# Side-chain replacements in an antibody Fv against an Empedobacter XRE family transcriptional regulator

The target, an XRE family transcriptional regulator from Empedobacter, has the sequence: MNHIKILYQKSGCKTIKEFSELVDVPKRTIEDYLYKENKLPLHIFIKVCTAIGIDFESWFNEQIKQ

The starting Fv, numbered sequentially along each chain, is: VH: EVQLLESGGGLVQPGGSLRLSCAASGFTLSDYYMAWVRQAPGKGLEWVSLLTDEDDNSYYADSVKGRFTISRDNSKNTLFLQMNRLRVEDTAVYFCVRHSYGMLWVMDLWGRGTLVTVSS VL: DIQMTQSPSTLSASVGDRVTMTCRASQTVYKDLAWYQQKPGKAPKLLIYQASKLASGIPSRFSGSGSGTEFTLTISSLQPDDVATYYCQQYLTRFTFGLGTKVEIK

Predicted starting complex, target first:
Amino acid sequence: MNHIKILYQKSGCKTIKEFSELVDVPKRTIEDYLYKENKLPLHIFIKVCTAIGIDFESWFNEQIKQ
Amino acid sequence: EVQLLESGGGLVQPGGSLRLSCAASGFTLSDYYMAWVRQAPGKGLEWVSLLTDEDDNSYYADSVKGRFTISRDNSKNTLFLQMNRLRVEDTAVYFCVRHSYGMLWVMDLWGRGTLVTVSS
Amino acid sequence: DIQMTQSPSTLSASVGDRVTMTCRASQTVYKDLAWYQQKPGKAPKLLIYQASKLASGIPSRFSGSGSGTEFTLTISSLQPDDVATYYCQQYLTRFTFGLGTKVEIK
Repeated sequence: MNHIKILYQKSGCKTIKEFSELVDVPKRTIEDYLYKENKLPLHIFIKVCTAIGIDFESWFNEQIKQ
Repeated sequence: EVQLLESGGGLVQPGGSLRLSCAASGFTLSDYYMAWVRQAPGKGLEWVSLLTDEDDNSYYADSVKGRFTISRDNSKNTLFLQMNRLRVEDTAVYFCVRHSYGMLWVMDLWGRGTLVTVSS
Repeated sequence: DIQMTQSPSTLSASVGDRVTMTCRASQTVYKDLAWYQQKPGKAPKLLIYQASKLASGIPSRFSGSGSGTEFTLTISSLQPDDVATYYCQQYLTRFTFGLGTKVEIK
């Protein structure tokens, strides 16, 4: 359930560089989560949700329904 | 005109090496994520490698990891795929591919392909 | 690994027929699904992205639908120019292609 790409899409950022700056996560780290089969750590997931104004609990529940 | 042109394919023995080139025209390579996709004769498509934009982050399919290296020369606007320790199953047409940000990294521009044949 | 399964593997239809082919993902890819057309000896060409959005220059007889794990490509009225192999591709995490559906004219 690594969905960093979906959070990027919802952020409205035009580039990964812009997203990286918005959520305060290094660009290489974001790219590693996109293209290595690394699980997104919960603390990074929460940090990203907080930065872009998404409620983590609501997000998680919505993703389960899909 | 926006296009990609691959070269460097050919016949090679198992265990050998080849270097593929992809010349880009009409756009700057380092502004885009670039990829290699291959197609074995009569088979489907397989993603091989990705190189990110301005920085040199590279990612590989498990089938080629440790053997293939993707790189870019910005002064020549050219993408490369260094293929080492080639195997018969690496035989394919290799396509150079551009990803579009505006379409959420869909592969929107493909080169014509270059054939790599690995045969003893 | 997200695996993509296409069906049917080969489809024969007459000019003017409505043609439908499917693509199933082994886990949800949301709407990160593309369709490509490949004619013999040519590179693939993008048809559909985001499951249902038509790429630039693609005729309106092509349409895509679906989300999650089940996706459909439809050609509303098959033309001779549509003889090709069609591939679906997920791009949610890395990139995985289906094995293709070959479309033929009877």

All structures are computed, and each reported effect rests on a prediction model's assessment of the interface rather than on measurement.

## VH T52I + VL Y30P

The first trial, VH T52I + VL Y30P, gives a large predicted loss against the starting design, the initial incumbent. In that design, VH Thr52 in CDR-H2 rests against target Glu31, while VL Tyr30 in CDR-L1 touches target Ile6 and hydrogen-bonds to Gln63. Both replacements remove a hydroxyl, and proline also constrains the backbone, but the variant cannot be placed reliably, so the cause is unresolved.

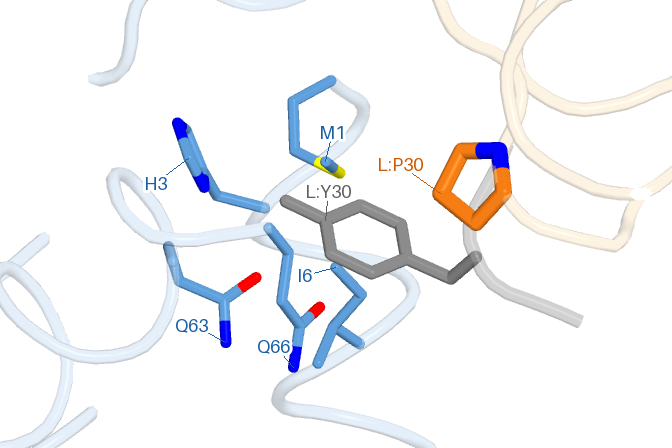
VL Y30P is shown near target Met1, Ile6 and Gln63, with the old side chain gray, the new one orange and target residues blue. Here and below, any dashes link polar atoms that lie close in one sampled model; the text counts only contacts that most of the models share.

## VH T52K + VL Q50H

Predicted affinity decreases sharply with VH T52K + VL Q50H, again without a dependable model of the complex. Lysine might seem a good partner for target Glu31, yet both larger residues tried at VH 52 accompany large losses, suggesting limited room. VL Gln50 in CDR-L2 has no persistent target contact, though its replacement could also contribute.

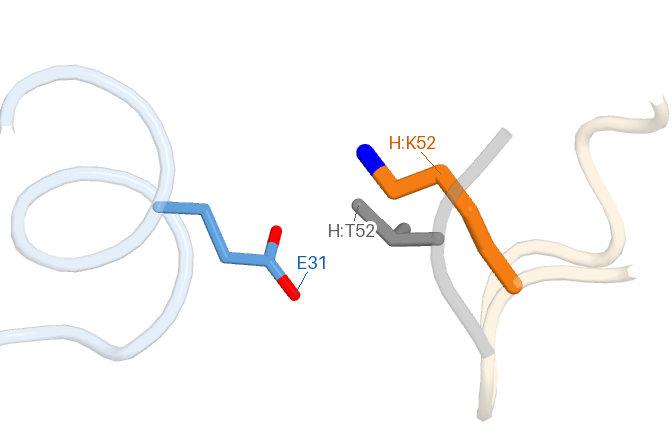
VH T52K is shown beside target Glu31.

## VH L50I + VH D53T

VH L50I + VH D53T comes out behind in the prediction. Within CDR-H2, VH Ile50 meets target Tyr35 as leucine does, but VH Thr53 trades a salt bridge with target Lys27 for a hydrogen bond through the backbone. The ion pair is probably worth more than relief from the nearby negative charge of target Glu31.

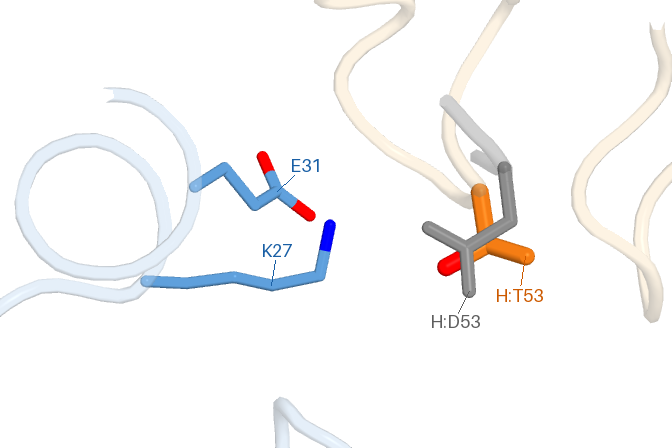
VH D53T is shown with target Lys27 and Glu31.

## VH Y33H + VL Y91K

A predicted loss follows VH Y33H + VL Y91K. VH Tyr33 in CDR-H1 lies against target Glu31 and Tyr35 and hydrogen-bonds to Glu31; the shorter histidine engages only Tyr35. In CDR-L3, VL Lys91 keeps the backbone hydrogen bond to target Lys5 but brings two positive charges together. Either change could be costly.

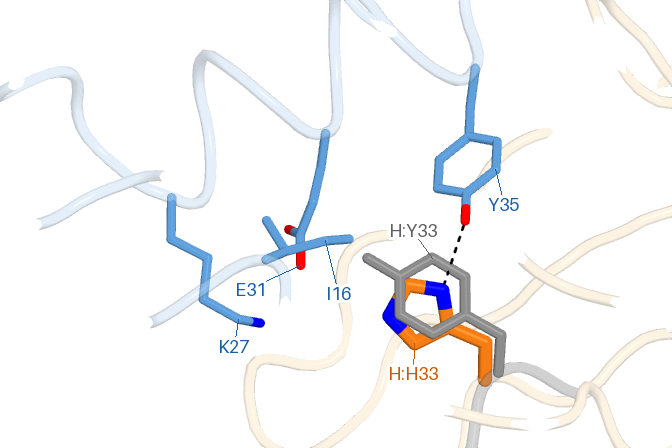
VH Y33H is shown among target Ile16, Lys27, Glu31 and Tyr35.

## VH Y33F + VH D55N

VH Y33F + VH D55N falls far behind in the prediction. Phenylalanine lacks the hydroxyl that VH Tyr33 offers target Glu31, and asparagine lacks the charge that pairs VH Asp55 in CDR-H2 with target Lys27. Removing both polar anchors may explain the result, although no reliable binding arrangement emerges to confirm this.

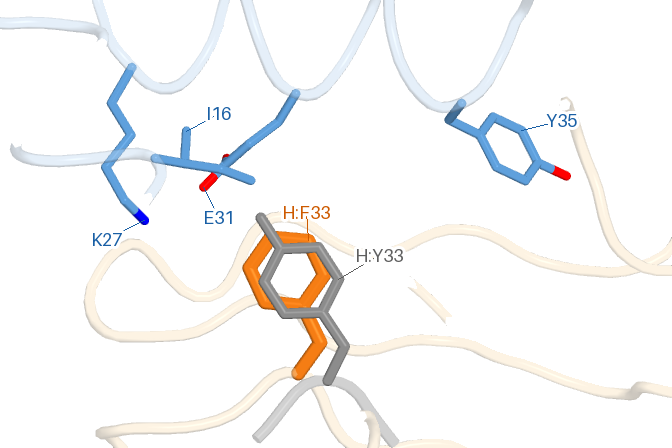
VH Y33F is shown among target Ile16, Lys27, Glu31 and Tyr35.

## VL Y30H + VL R94K

Predicted affinity is essentially unchanged by VL Y30H + VL R94K, and the incumbent stays. VL His30 contacts target Met1 instead of Ile6 and Gln63. In CDR-L3, VL Arg94 lies against target Tyr35 and forms a salt bridge with Glu37, whereas lysine only grazes both. These original contacts appear dispensable, unless the two replacements offset each other.

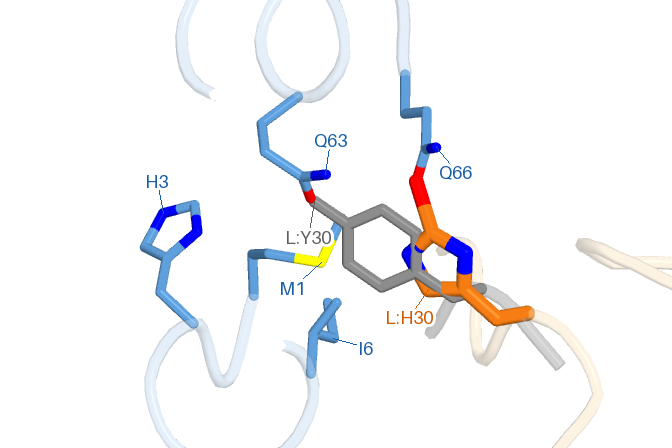
VL Y30H is shown near target Met1, Ile6 and Gln63.

## VH Y101E + VL Y30I

VH Y101E + VL Y30I yields a predicted gain and becomes the incumbent. VL Ile30 gives up the hydrogen bond to target Gln63 but keeps the contact with Ile6, a natural match between aliphatic side chains. In CDR-H3, VH Tyr101 only brushes target Lys14 and Thr15, and glutamate only brushes Lys14. Charge attraction may help, but the contacts do not establish which replacement matters.

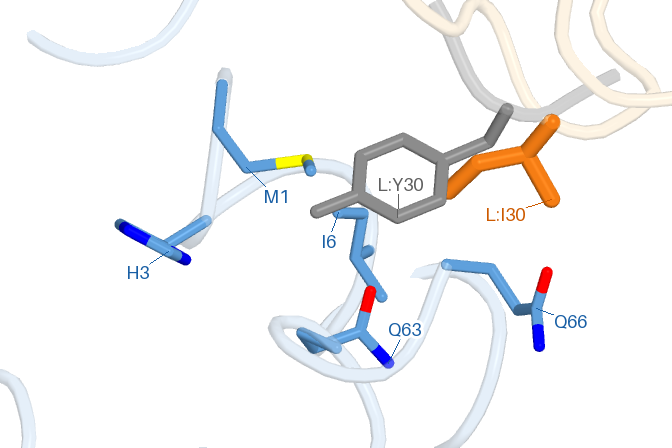
VL Y30I is shown near target Met1, Ile6 and Gln63.

## VH N57D + VH L104H

With VH N57D + VH L104H, predicted affinity decreases. VH Asn57 in CDR-H2 hydrogen-bonds to target Arg28 and Glu31; aspartate still touches Arg28 but loses both bonds and puts negative charge beside Glu31. In CDR-H3, VH His104 gives up leucine's packing against target Tyr8 and Gln9. A neutral amide and a nonpolar side chain, respectively, seem better suited to these sites.

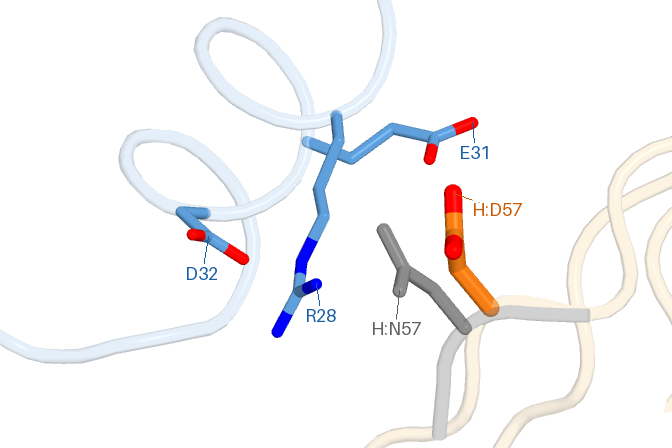
VH N57D is shown with target Arg28, Glu31 and Asp32.

## VL Y91R + VL R94G

The pair VL Y91R + VL R94G produces a predicted loss. VL Arg91 retains the backbone bond to target Lys5 but, like lysine earlier, crowds it with positive charge, making repulsion a plausible common cause. VL Arg94, which in this incumbent hydrogen-bonds to the backbone of target Tyr35, gives way to a glycine whose own backbone bonds to target Glu37.

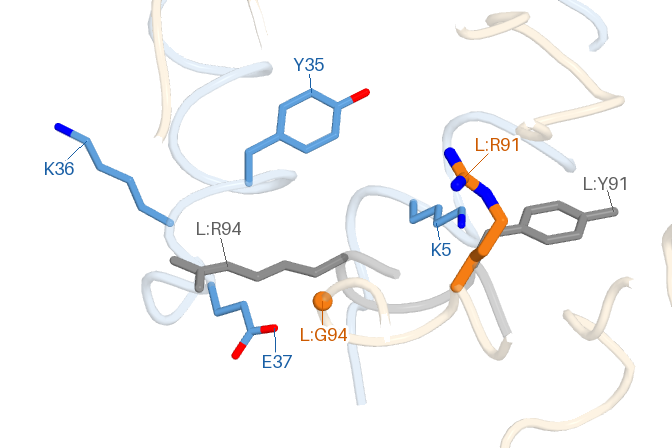
VL Y91R + VL R94G is shown with target Lys5, Tyr35, Lys36 and Glu37.

## VH Y59R + VL L92Y

VH Y59R + VL L92Y trails the incumbent in the prediction. VH Tyr59 in CDR-H2 spreads across target Glu31, Asp32, Tyr35 and Lys36, hydrogen-bonding to both the side chain and backbone of Asp32. Arginine forms a salt bridge with Asp32 but otherwise packs only against Tyr35. In CDR-L3, VL Tyr92 adds contacts with target Met1 and Asn2, which apparently cannot compensate.

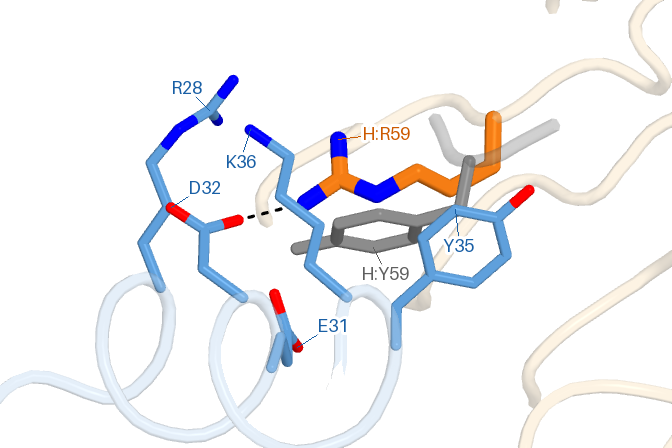
VH Y59R is shown with target Glu31, Asp32, Tyr35 and Lys36.

## VH D55G + VL D32H

Predicted affinity drops with VH D55G + VL D32H. VH Gly55 loses aspartate's salt bridge to target Lys27, although neighboring VH Glu54 forms one instead. In CDR-L1, VL His32 preserves the hydrogen bond to target Gln9 but merely leans on Lys5, with which aspartate forms a salt bridge. The result suggests that at least one of these aspartates matters.

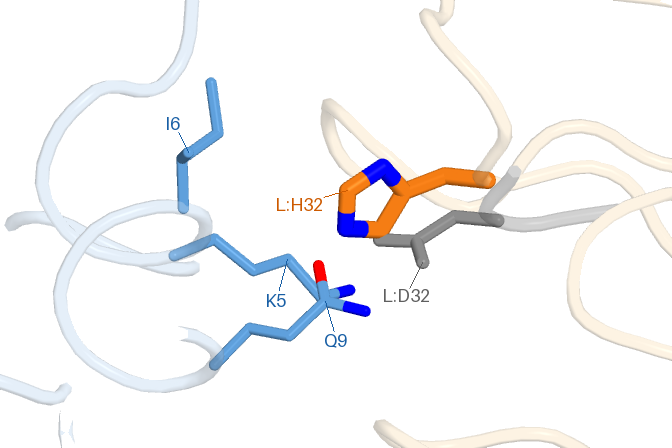
VL D32H is shown with target Lys5, Ile6 and Gln9.

## VH Y59F + VL R94T

VH Y59F + VL R94T also brings a predicted loss. VH Phe59 covers the same target surface as tyrosine but cannot hydrogen-bond to target Asp32. VL Thr94 touches target Tyr35 without arginine's bond to its backbone. Given the earlier tolerance of VL R94K, the missing hydroxyl at VH 59 is the likelier cause, though it is not isolated.

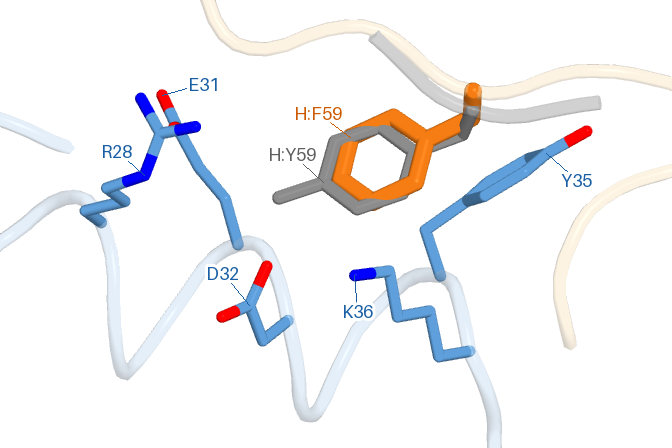
VH Y59F is shown with target Glu31, Asp32, Tyr35 and Lys36.

## VH Y59R + VH L104F

The prediction places VH Y59R + VH L104F behind the incumbent. VH Phe104 keeps leucine's contacts with target Tyr8 and Gln9 and extends to Lys5, while VH Arg59 again exchanges broad packing for a salt bridge to target Asp32. Every replacement of VH Tyr59 accompanies a loss, suggesting that both its ring and its hydroxyl contribute.

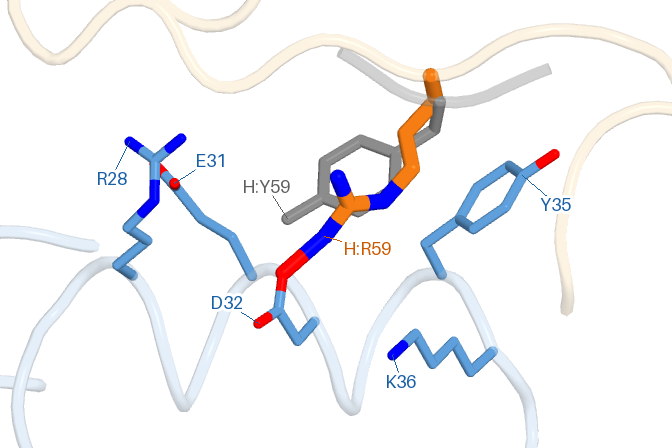
VH Y59R is shown with target Glu31, Asp32, Tyr35 and Lys36.

## VH H99L + VH G102S

Predicted affinity increases with VH H99L + VH G102S, and both CDR-H3 replacements enter the incumbent. Neither new residue makes a sustained target contact; previously, VH His99 makes none and VH Gly102 only skims target Lys14. However, VH Glu101 now hydrogen-bonds to the backbone of target Ile16, and VL Leu92 packs against target Asn2. The benefit may therefore be indirect, arising from the shape of the loop.

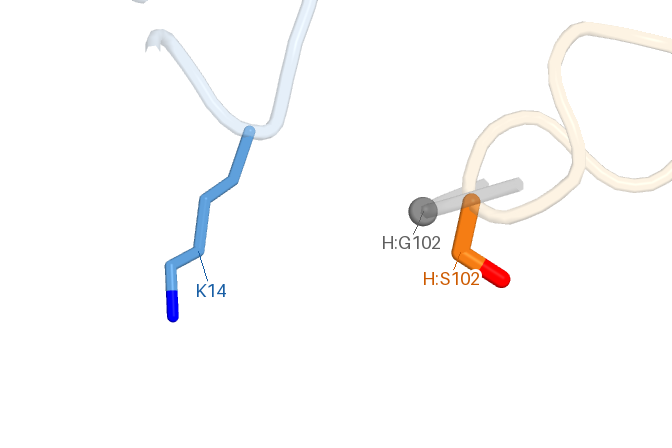
VH G102S is shown near target Lys14.

## VH E101D + VH L104M

VH E101D + VH L104M incurs a large predicted loss. VH Glu101 lies against target Thr15 and bonds to the Ile16 backbone, whereas aspartate, one methylene shorter, makes only glancing contact with Lys14 and Thr15. VH Met104 preserves leucine's contacts and adds packing against target Lys5. Lost reach at VH 101 is thus the more plausible explanation, since the charge is unchanged.

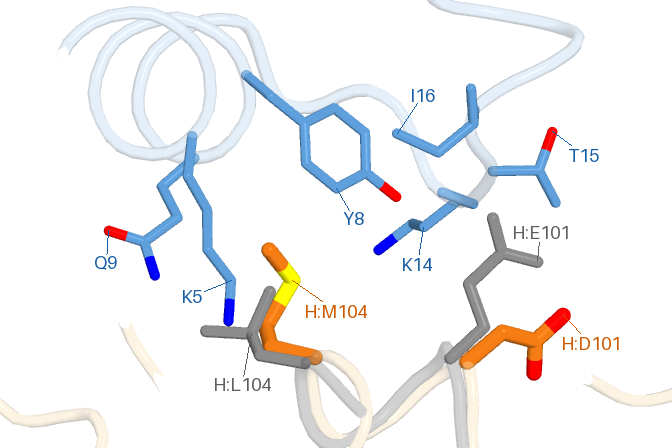
VH E101D + VH L104M is shown with target Lys5, Tyr8, Gln9, Thr15 and Ile16.

## VH L104F + VH W105L

VH L104F + VH W105L comes out ahead in the prediction and is retained. Like leucine, VH Phe104 packs against target Tyr8 and Gln9 and bonds through its backbone to Lys5. VH Trp105 in CDR-H3 touches target Lys5, Tyr8, Ile16 and Leu34, while leucine keeps only Ile16. The contacts alone do not explain the gain, although redistributing bulk may let the loop sit more comfortably. This result also suggests that VH Y59R drives the earlier loss involving VH L104F.

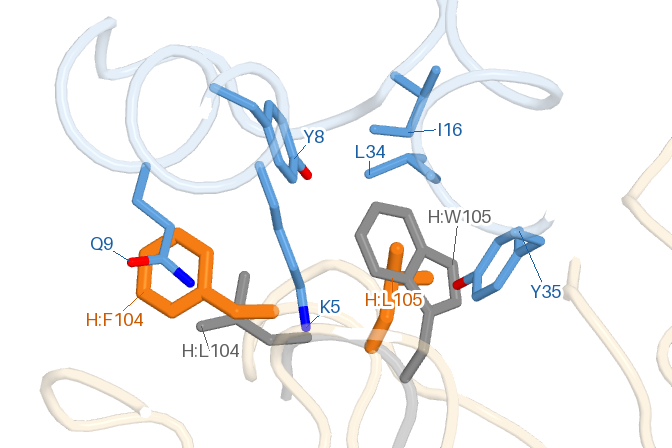
VH L104F + VH W105L is shown with target Lys5, Tyr8, Gln9, Ile16 and Leu34.

## The resulting design and what the target favors

The best design overall carries VH H99L + Y101E + G102S + L104F + W105L and VL Y30I. It has a confidently modelled interface and a large predicted gain over the start.

Its sequence is: VH: EVQLLESGGGLVQPGGSLRLSCAASGFTLSDYYMAWVRQAPGKGLEWVSLLTDEDDNSYYADSVKGRFTISRDNSKNTLFLQMNRLRVEDTAVYFCVRLSESMFLVMDLWGRGTLVTVSS VL: DIQMTQSPSTLSASVGDRVTMTCRASQTVIKDLAWYQQKPGKAPKLLIYQASKLASGIPSRFSGSGSGTEFTLTISSLQPDDVATYYCQQYLTRFTFGLGTKVEIK

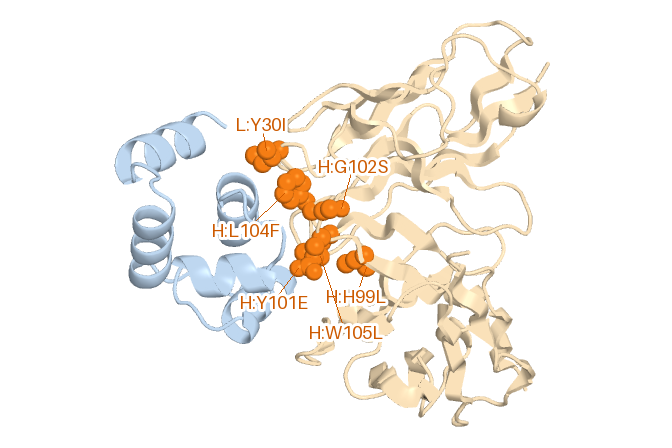
The whole final complex is shown with the target pale blue, the binder pale orange and side chains that differ from the start as orange spheres.

Because every trial combines replacements, preferences at single positions remain inferences. Along the target helix spanning Lys27 to Tyr35, the predictions favor the original residues: tyrosines at VH 33 and 59 for packing and hydrogen bonds to Glu31 and Asp32, aspartates at VH 53 and 55 for Lys27, a small threonine at VH 52 and a neutral asparagine at VH 57. VH Leu50 and VL Phe95 supply nonpolar contact with target Tyr35.

Toward the target's N-terminus, they favor an aliphatic VL 30 against Ile6, an acidic VL 32 against Lys5, and a nonpolar VH 104 over Tyr8 and Gln9, ideally phenylalanine paired with leucine at VH 105. VH 101 appears to need glutamate's length to reach the target Ile16 backbone, supported by the VH Leu99 and Ser102 pair.

The predictions disfavor positive charge at VL 91, negative charge at VH 57, larger side chains at VH 52, and removal of the anchoring hydroxyls or carboxylates.